The target was large ribosomal subunit protein uL29 from Candidatus Bathyarchaeota.

Target sequence: MPILRLKDIRGMSTEERAKKVSDLRTELARLKTMVRAGGAVENPARIRDLRKTIAQLLTIENEDKLGIRKTEEKPAKKSGKKEKKTK

Starting design, a 93-residue minibinder: SNEEEEEEEAEEEEEEEEREIILDMLDFSREQINDLLDESKNPELAEEIREELREFVRQERRLVRQLEVLLEQAIQAFSLYKLRVIEELAANQ

Structure prediction before any mutation:
């Protein structure tokens, strides 16, 4: 049960990802403060899920800055036959 | 040994969080590499597309290498910090 789906993260702009990272870091800090104070966290897996989502956002932003996965269109799967030209 | 110990614990927690985020970034990038490699073997895709996927794998591996260096640097910085704190406590007998 991810907080954000990967395809949604890839569709975000740099500004949208930065804002989401900031929001998630704030929530992570709040939850860690509650744990340090000895409070019960209703969903202890949420800290791990927040951390993973932050990592995904940061990784995809780095990919975009490096130009990784620059495809203009995702090719549609076709039933046509492949022809190979080998030399 | 009271306020300094609490400050040291807070800095260790921040450094631990940074390391765990880097580890999660590595885990995510390695998973993507595996997915891209699996896709590159799909015979229903044109060969040019499969070669493009293999190029994405090479690019993602460079990002993984950068993250591995960052992780090693984070581990080194944490170890040096702990060593300095130990030396300061010994000097403050």
């Amino acid at each position: 049960m991810p907080i954000l789906r990967l395809k949604d993260i890839r569709g975000m702009s740099t500004e949208e990802r930065a804002k989401k990272v900031s929001d998630l870091r704030t929530e992570l800090a709040r939850l860690k403060t509650m744990v340090r104070a000895g409070g019960a966290v209703e969903n202890p897996a949420r800290i791990r899920d927040l951390r993973k989502t932050i990592a995904q956002l940061l990784t995809i932003e780095n990919e975009d800055k490096l130009g990784i996965r620059k495809t203009e269109e995702k090719p549609a799967k076709k039933s046509g036959k492949k022809e190979k030209k080998t030399k | 040994s009271n306020e300094e110990e609490e400050e040291e614990e807070a800095e260790e927690e921040e450094e631990e969080e940074e390391r765990e985020i880097i580890l999660d970034m590595l885990d995510f990038s390695r998973e993507q590499i595996n997915d891209l490699l699996d896709e590159s073997k799909n015979p229903e895709l044109a060969e040019e597309i499969r070669e493009e996927l293999r190029e994405f794998v090479r690019q993602e591996r460079r990002l993984v290498r950068q993250l591995e260096v960052l992780l090693e640097q984070a581990i080194q910085a944490f170890s040096l910090y702990k060593l300095r704190v130990i030396e300061e406590l010994a000097a403050n007998q």

All structures and effects were computed rather than measured, with each outcome resting on how a model rated the predicted interface.

In trial 1, Glu55 to Arg appeared to improve predicted binding. Neither side chain, on the binder's second helix, made steady contact with the target, so the contacts did not explain the gain. The variant became the working design.

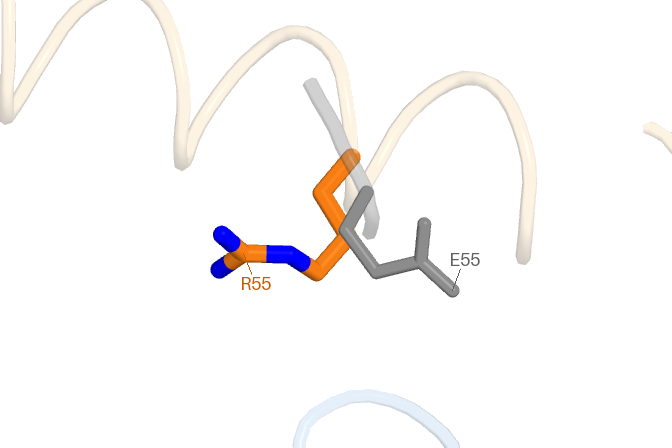
Glu55 to Arg, with the old side chain gray and the new one orange; target residues, blue in close-ups, are too distant to be drawn here. Dashes in these pictures mark polar contacts in a single prediction; the text counts only contacts that most of the models share.

Introduced together in trial 2, Phe56 to Leu and Leu63 to Phe severely compromised predicted affinity. On the second helix, Phe56 had rested against target Arg69, while Leu63 had grazed target Thr59, Asn62, Glu63, Leu66 and Ile68. The variant could not be placed reliably on the target, and neither substitution could be blamed alone. Both were dropped.

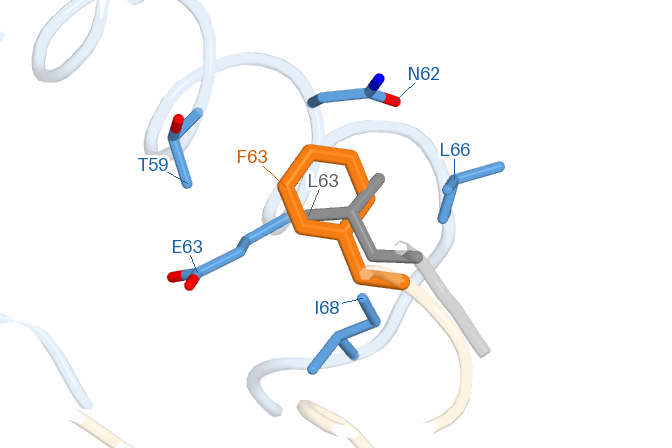
Leu63 to Phe, with target Thr59, Asn62, Glu63, Leu66 and Ile68.

According to the model, Glu17 to Arg with Gln32 to Phe, in trial 3, likely diminished binding greatly. On the first helix, Glu17 had touched target Leu28, and Gln32 had hydrogen-bonded to target Arg10 and Glu63. A phenyl ring cannot make those bonds, which may have contributed, but no dependable complex emerged to separate the effects. The pair was discarded.

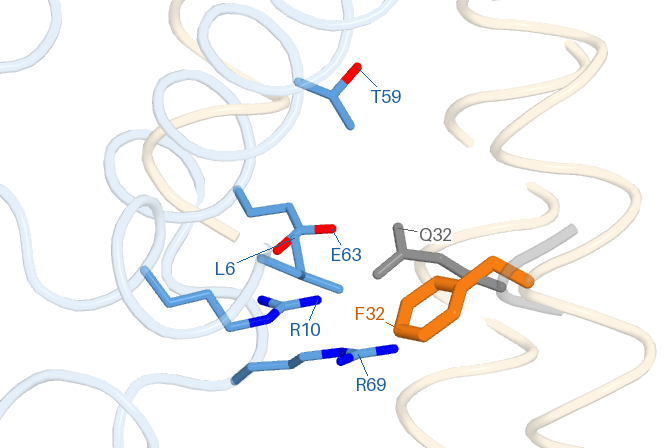
Gln32 to Phe, laid onto the earlier pose, with target Arg10, Glu63 and Arg69.

In trial 4, Phe28 to Tyr appeared to impair predicted binding severely. The first-helix ring had nestled against target Leu6, Gln56 and Thr59, and adding a hydroxyl left the binder's placement uncertain. This suggested a site with little tolerance for extra length or polarity. Phe28 stayed.

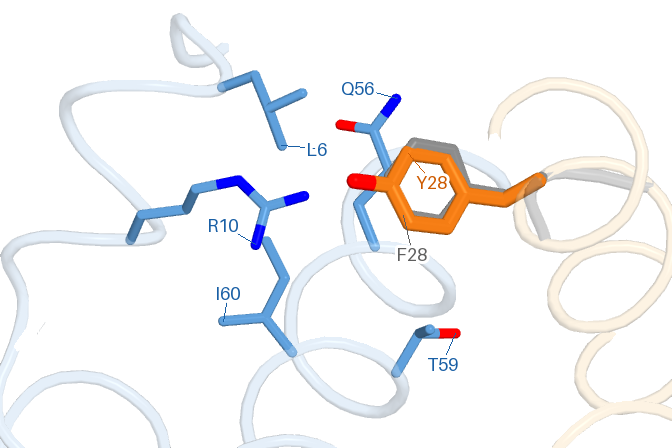
Phe28 to Tyr, laid onto the earlier pose, with target Leu6, Gln56, Thr59 and Ile60.

Introduced in trial 5, Phe56 to Tyr left predicted affinity about the same. Either ring lay against target Arg69, so here the hydroxyl seemed to be accommodated without adding anything useful. The working design kept Phe56.

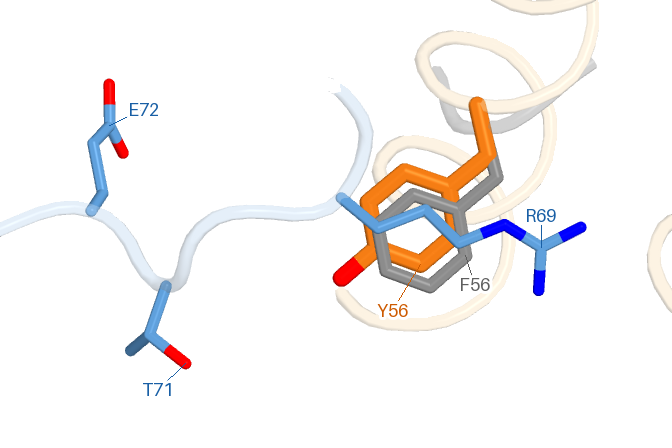
Phe56 to Tyr, with target Arg69, Thr71 and Glu72.

By the model's account, Leu67 to Tyr, in trial 6, likely enhanced binding. Leucine at this second-helix position had made no lasting contact. Tyrosine packed against target Thr59 and hydrogen-bonded to both it and Asn62, while binder Glu17 gained contact with target Arg51. The longer, hydroxyl-tipped side chain probably reached polar groups that leucine could not use. Tyr67 joined Arg55 in the working design.

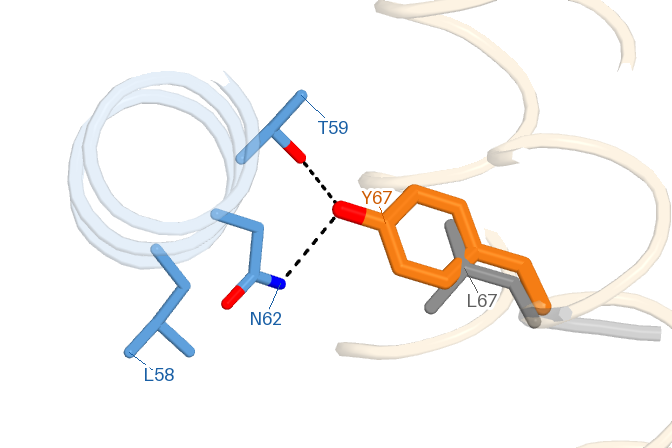
Leu67 to Tyr, with target Leu58, Thr59 and Asn62.

In trial 7, Glu13 to Asp appeared to have no real effect on predicted binding. Both acids formed a salt bridge from the first helix to target Arg36, whose flexible side chain could presumably accommodate a shorter partner. Glu13 was retained.

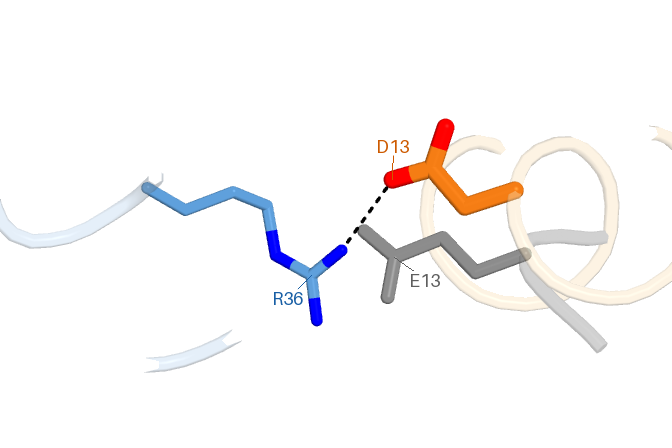
Glu13 to Asp, with target Arg36.

Introduced in trial 8, Glu20 to Lys gave a much weaker predicted affinity. Glu20, on the first helix, had lain against target Arg51, and the variant had no convincing bound arrangement. Repulsion between lysine and that arginine was a plausible cause. The substitution was rejected.

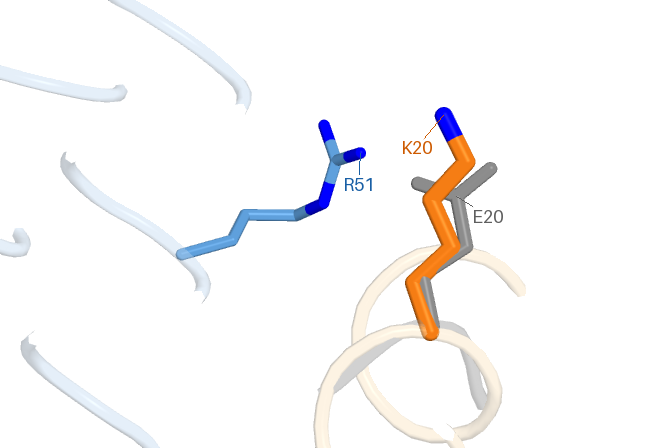
Glu20 to Lys, laid onto the earlier pose, with target Arg51.

Trial 9 repeated Phe28 to Tyr, now with Tyr67 present, and the model indicated that it likely diminished binding sharply. The ring kept its contacts with target Leu6, Gln56 and Thr59 but lost Ile60. It gained a hydrogen bond to target Arg10, and binder Leu63 met target Leu66. Those additions apparently could not make up for a poorer nonpolar fit, and Phe28 again stayed.

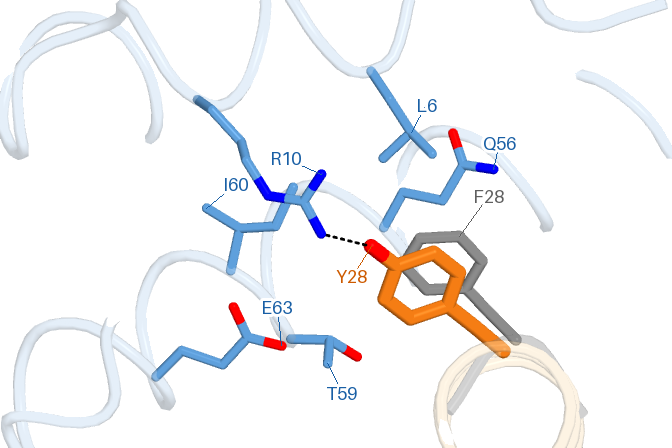
Phe28 to Tyr, with the old binder laid onto the new pose, among target Leu6, Arg10, Gln56, Thr59 and Ile60.

In trial 10, Met25 to Gln with Glu60 to Tyr appeared to impair predicted binding greatly. On the first helix, Gln25 still touched target Ala55 and Leu58, but set a polar amide against these nonpolar residues. On the second, Glu60 had sat against the like-charged target Glu63; Tyr60 hydrogen-bonded to that residue and also reached target Ile68. Elsewhere, binder Gln59 lost its hydrogen bond to the target Arg69 backbone, and binder Tyr67 its packing against target Thr59. Burying the amide may have been costly, although this trial did not isolate it. The pair was not kept.

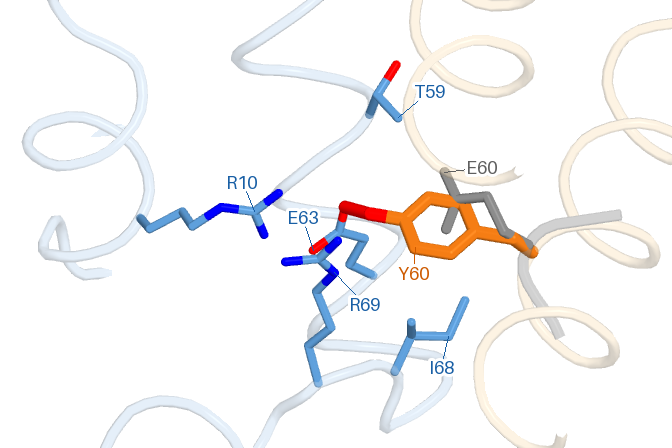
Glu60 to Tyr, with target Thr59, Glu63, Ile68 and Arg69.

Introduced together in trial 11, Phe28 to His and Gln32 to Asn badly compromised predicted affinity. Histidine touched target Ala55, Gln56 and Thr59 but gave up the hydrophobic Leu6 and Ile60. Gln32 had hydrogen-bonded to target Arg10, Glu63 and Arg69, whereas the shorter asparagine reached only Glu63. Binder Tyr67 also lost hold of target Thr59, despite new packing elsewhere along the second helix. Either substitution could have been responsible, and both were dropped.

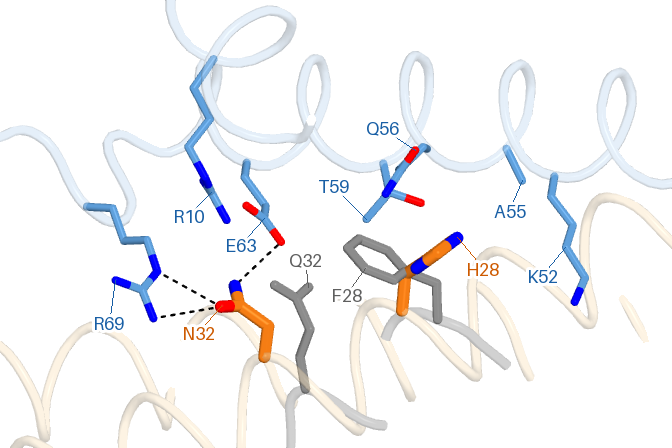
Phe28 to His and Gln32 to Asn, with target Arg10, Ala55, Gln56, Thr59, Glu63 and Arg69.

According to the model, Ile49 to Arg with Phe56 to Asn, in trial 12, likely had little effect on binding. Second-helix position 49 made no steady contact in either form. Asn56 traded the ring's packing against target Arg69 for a hydrogen bond to its backbone and contact with target Ile68. Binder Gln59 lost its own bond to that backbone, while binder Leu63 gained target Glu63 and Leu66. These exchanges may have balanced out, and the working design was unchanged.

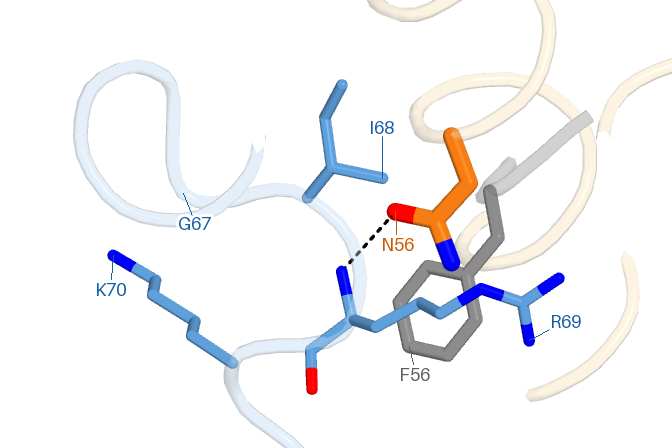
Phe56 to Asn, with target Gly67, Ile68, Arg69 and Lys70.

In trial 13, Ser29 to Asn appeared to impair predicted binding severely. The first-helix serine had only brushed target Thr59, yet the variant could not be positioned with confidence. So light a contact explained little, though the larger side chain may have lacked room. Ser29 stayed.

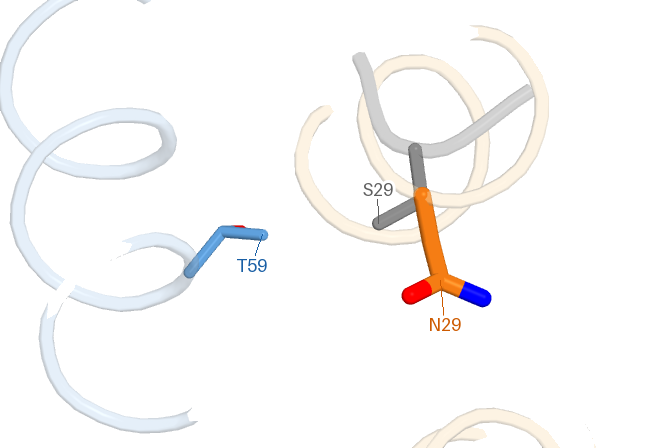
Ser29 to Asn, with target Thr59.

Introduced in trial 14, Glu60 to Asp gave a far lower predicted affinity. The shorter acid lost contact with target Glu63, and the binder shifted. Binder Glu17, Phe56 and Gln59 lost their packing against target Arg51, Arg69 and Ile68, respectively, while binder Lys82 formed a salt bridge with target Glu63 but approached the like-charged target Arg10. Glutamate's reach had perhaps helped seat the helix despite its unfavorable charge. The substitution was discarded.

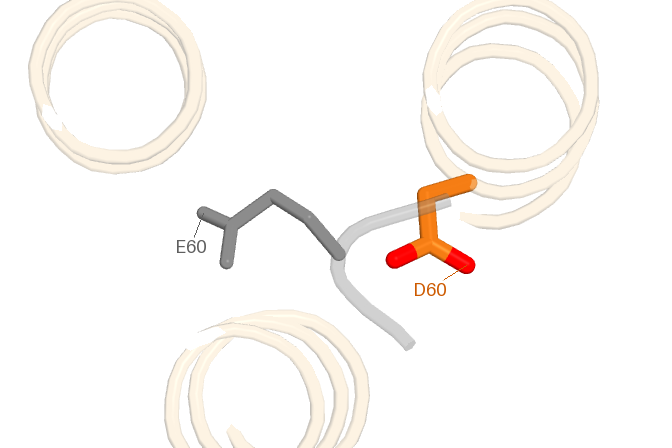
Glu60 to Asp, with the old binder laid onto the new pose and no target residue near enough to draw.

By the model's account, Phe56 to Glu, in trial 15, likely diminished binding. Glutamate replaced the ring's packing against target Arg69 with a salt bridge and touched target Ile68. Binder Gln59 and Leu63 changed contacts just as in the neutral trial 12, so those changes did not explain the decline. The cost of stripping water from a charged group may have outweighed the salt bridge. Phe56 was retained.

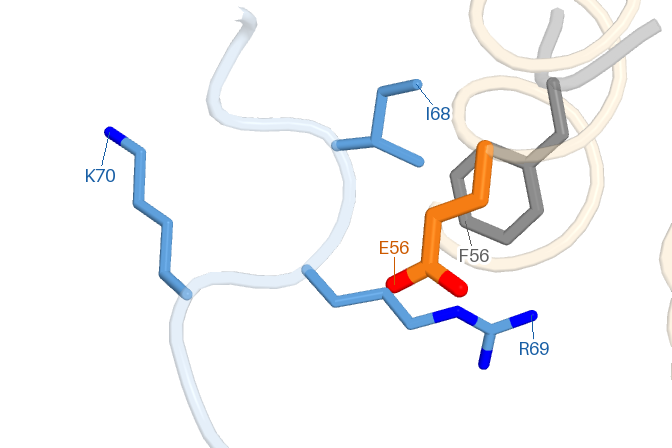
Phe56 to Glu, with target Ile68, Arg69 and Lys70.

In trial 16, Glu17 to Thr with Glu60 to Tyr appeared to improve predicted binding. Thr17 stayed against target Leu28, lost target Arg51, and replaced a salt bridge to target Lys32 with a hydrogen bond, while binder Glu20 took over the bridge. Tyr60 turned the like-charge contact with target Glu63 into a hydrogen bond and packed against target Thr59, Glu63 and Ile68. Binder Glu52 and Phe56 gained target Thr71 and Ile68, respectively, although binder Gln59 lost its bond to the target Arg69 backbone. Relieved repulsion and broader packing plausibly helped, but neither substitution was tested alone. The contrast with trial 10, which shared Tyr60, cast further suspicion on Gln25. Both substitutions entered the working design.

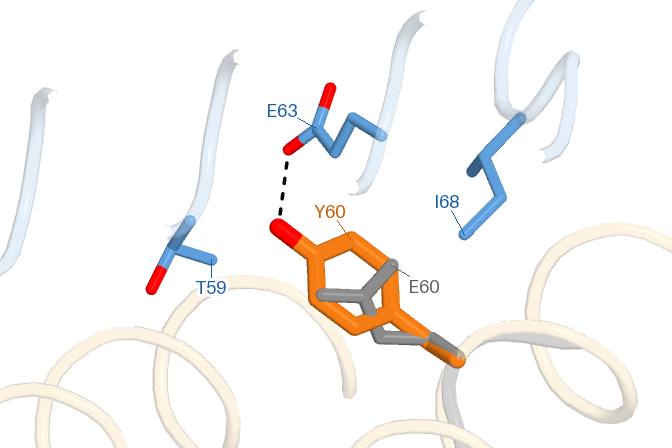
Glu60 to Tyr, with the old binder laid onto the new pose, beside target Thr59, Glu63 and Ile68.

Introduced in trial 17, Ile21 to Asp severely compromised predicted affinity. The first-helix isoleucine had leaned on target Ile54, and the variant yielded no trustworthy complex. A short, charged side chain was probably ill suited to that hydrophobic contact. Ile21 stayed.

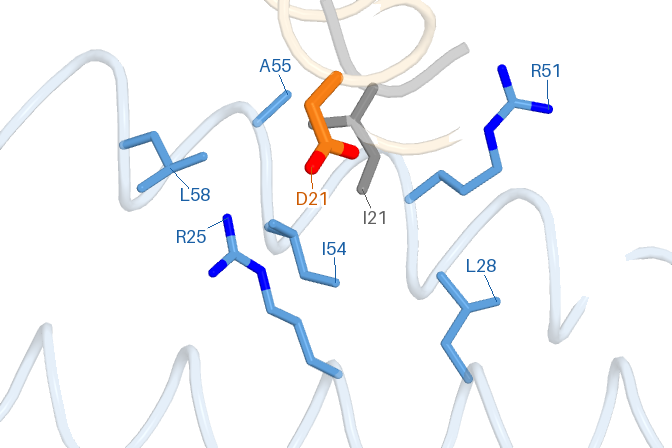
Ile21 to Asp, with target Leu28, Arg51, Ile54 and Leu58.

According to the model, Glu52 to Arg, in trial 18, likely left binding about the same. Both side chains reached from the second helix to target Thr71, suggesting that charge mattered little there. Contact with target Ile68 passed from binder Phe56 to Leu63, and binder Gln59 lost a hydrogen bond to the target Leu66 backbone. The substitution was not adopted.

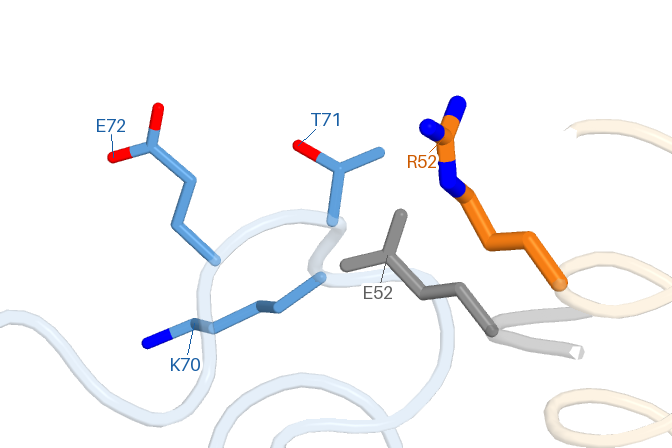
Glu52 to Arg, with target Lys70, Thr71 and Glu72.

In trial 19, Glu9 to Gln appeared to have no appreciable effect on predicted binding. Either first-helix residue only skimmed target Arg36, so the charge probably contributed little. Binder Gln59 again lost its bond to the target Leu66 backbone without evident cost. Glu9 was retained.

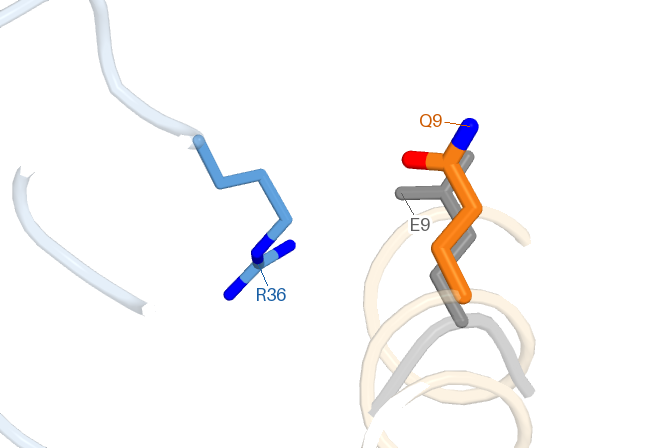
Glu9 to Gln, with target Arg36.

The best design overall was the working design from trial 16. It carried Glu17 to Thr, Glu55 to Arg, Glu60 to Tyr and Leu67 to Tyr, and was predicted to bind far better than the starting design, with a confidently modelled interface.

Final sequence: SNEEEEEEEAEEEEEETEREIILDMLDFSREQINDLLDESKNPELAEEIREELRRFVRQYRRLVRQYEVLLEQAIQAFSLYKLRVIEELAANQ

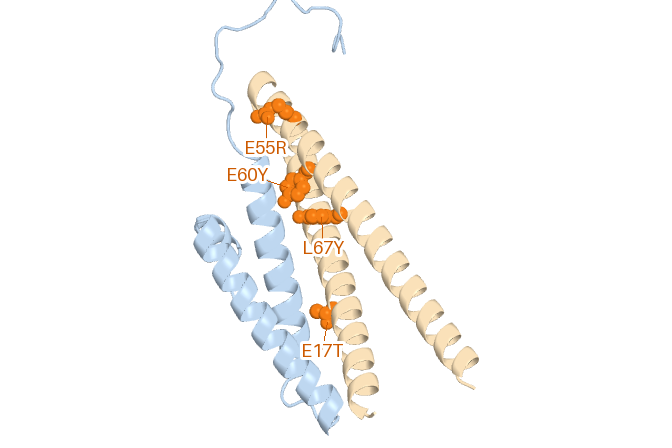
The final complex, with the target pale blue, the binder pale orange and the side chains that differ from the start as orange spheres.

Taken together, the predictions favored a hydrophobic strip on the binder's first helix: Ile21 against target Ile54, Met25 against target Ala55 and Leu58, and Phe28 among target Leu6, Gln56, Thr59 and Ile60. Around it, they favored a small residue at 29, a long amide at 32 to reach target Arg10 and Arg69, and an acid at 20 facing target Lys32 and Arg51, with threonine accepted at 17. The evidence for positions 17, 25 and 32 came only from paired substitutions.

On the second helix, the predictions favored tyrosines that could reach polar groups: Tyr67 for target Thr59 and Asn62 and, in company with Thr17, Tyr60 for target Glu63. They also favored Arg55, which in the final complex formed a salt bridge with target Glu72 and a hydrogen bond to the target Lys70 backbone. Binder positions 9, 13 and 52 tolerated the changes tried, and 56 accepted tyrosine or, alongside Arg49, asparagine.

The predictions argued against polar or charged replacements in the hydrophobic strip, lysine at 20, asparagine at 29, glutamate at 56 and aspartate at 60. At 28 and 56, they preferred the existing ring packing to tyrosine's extra hydrogen bond and glutamate's new salt bridge, respectively.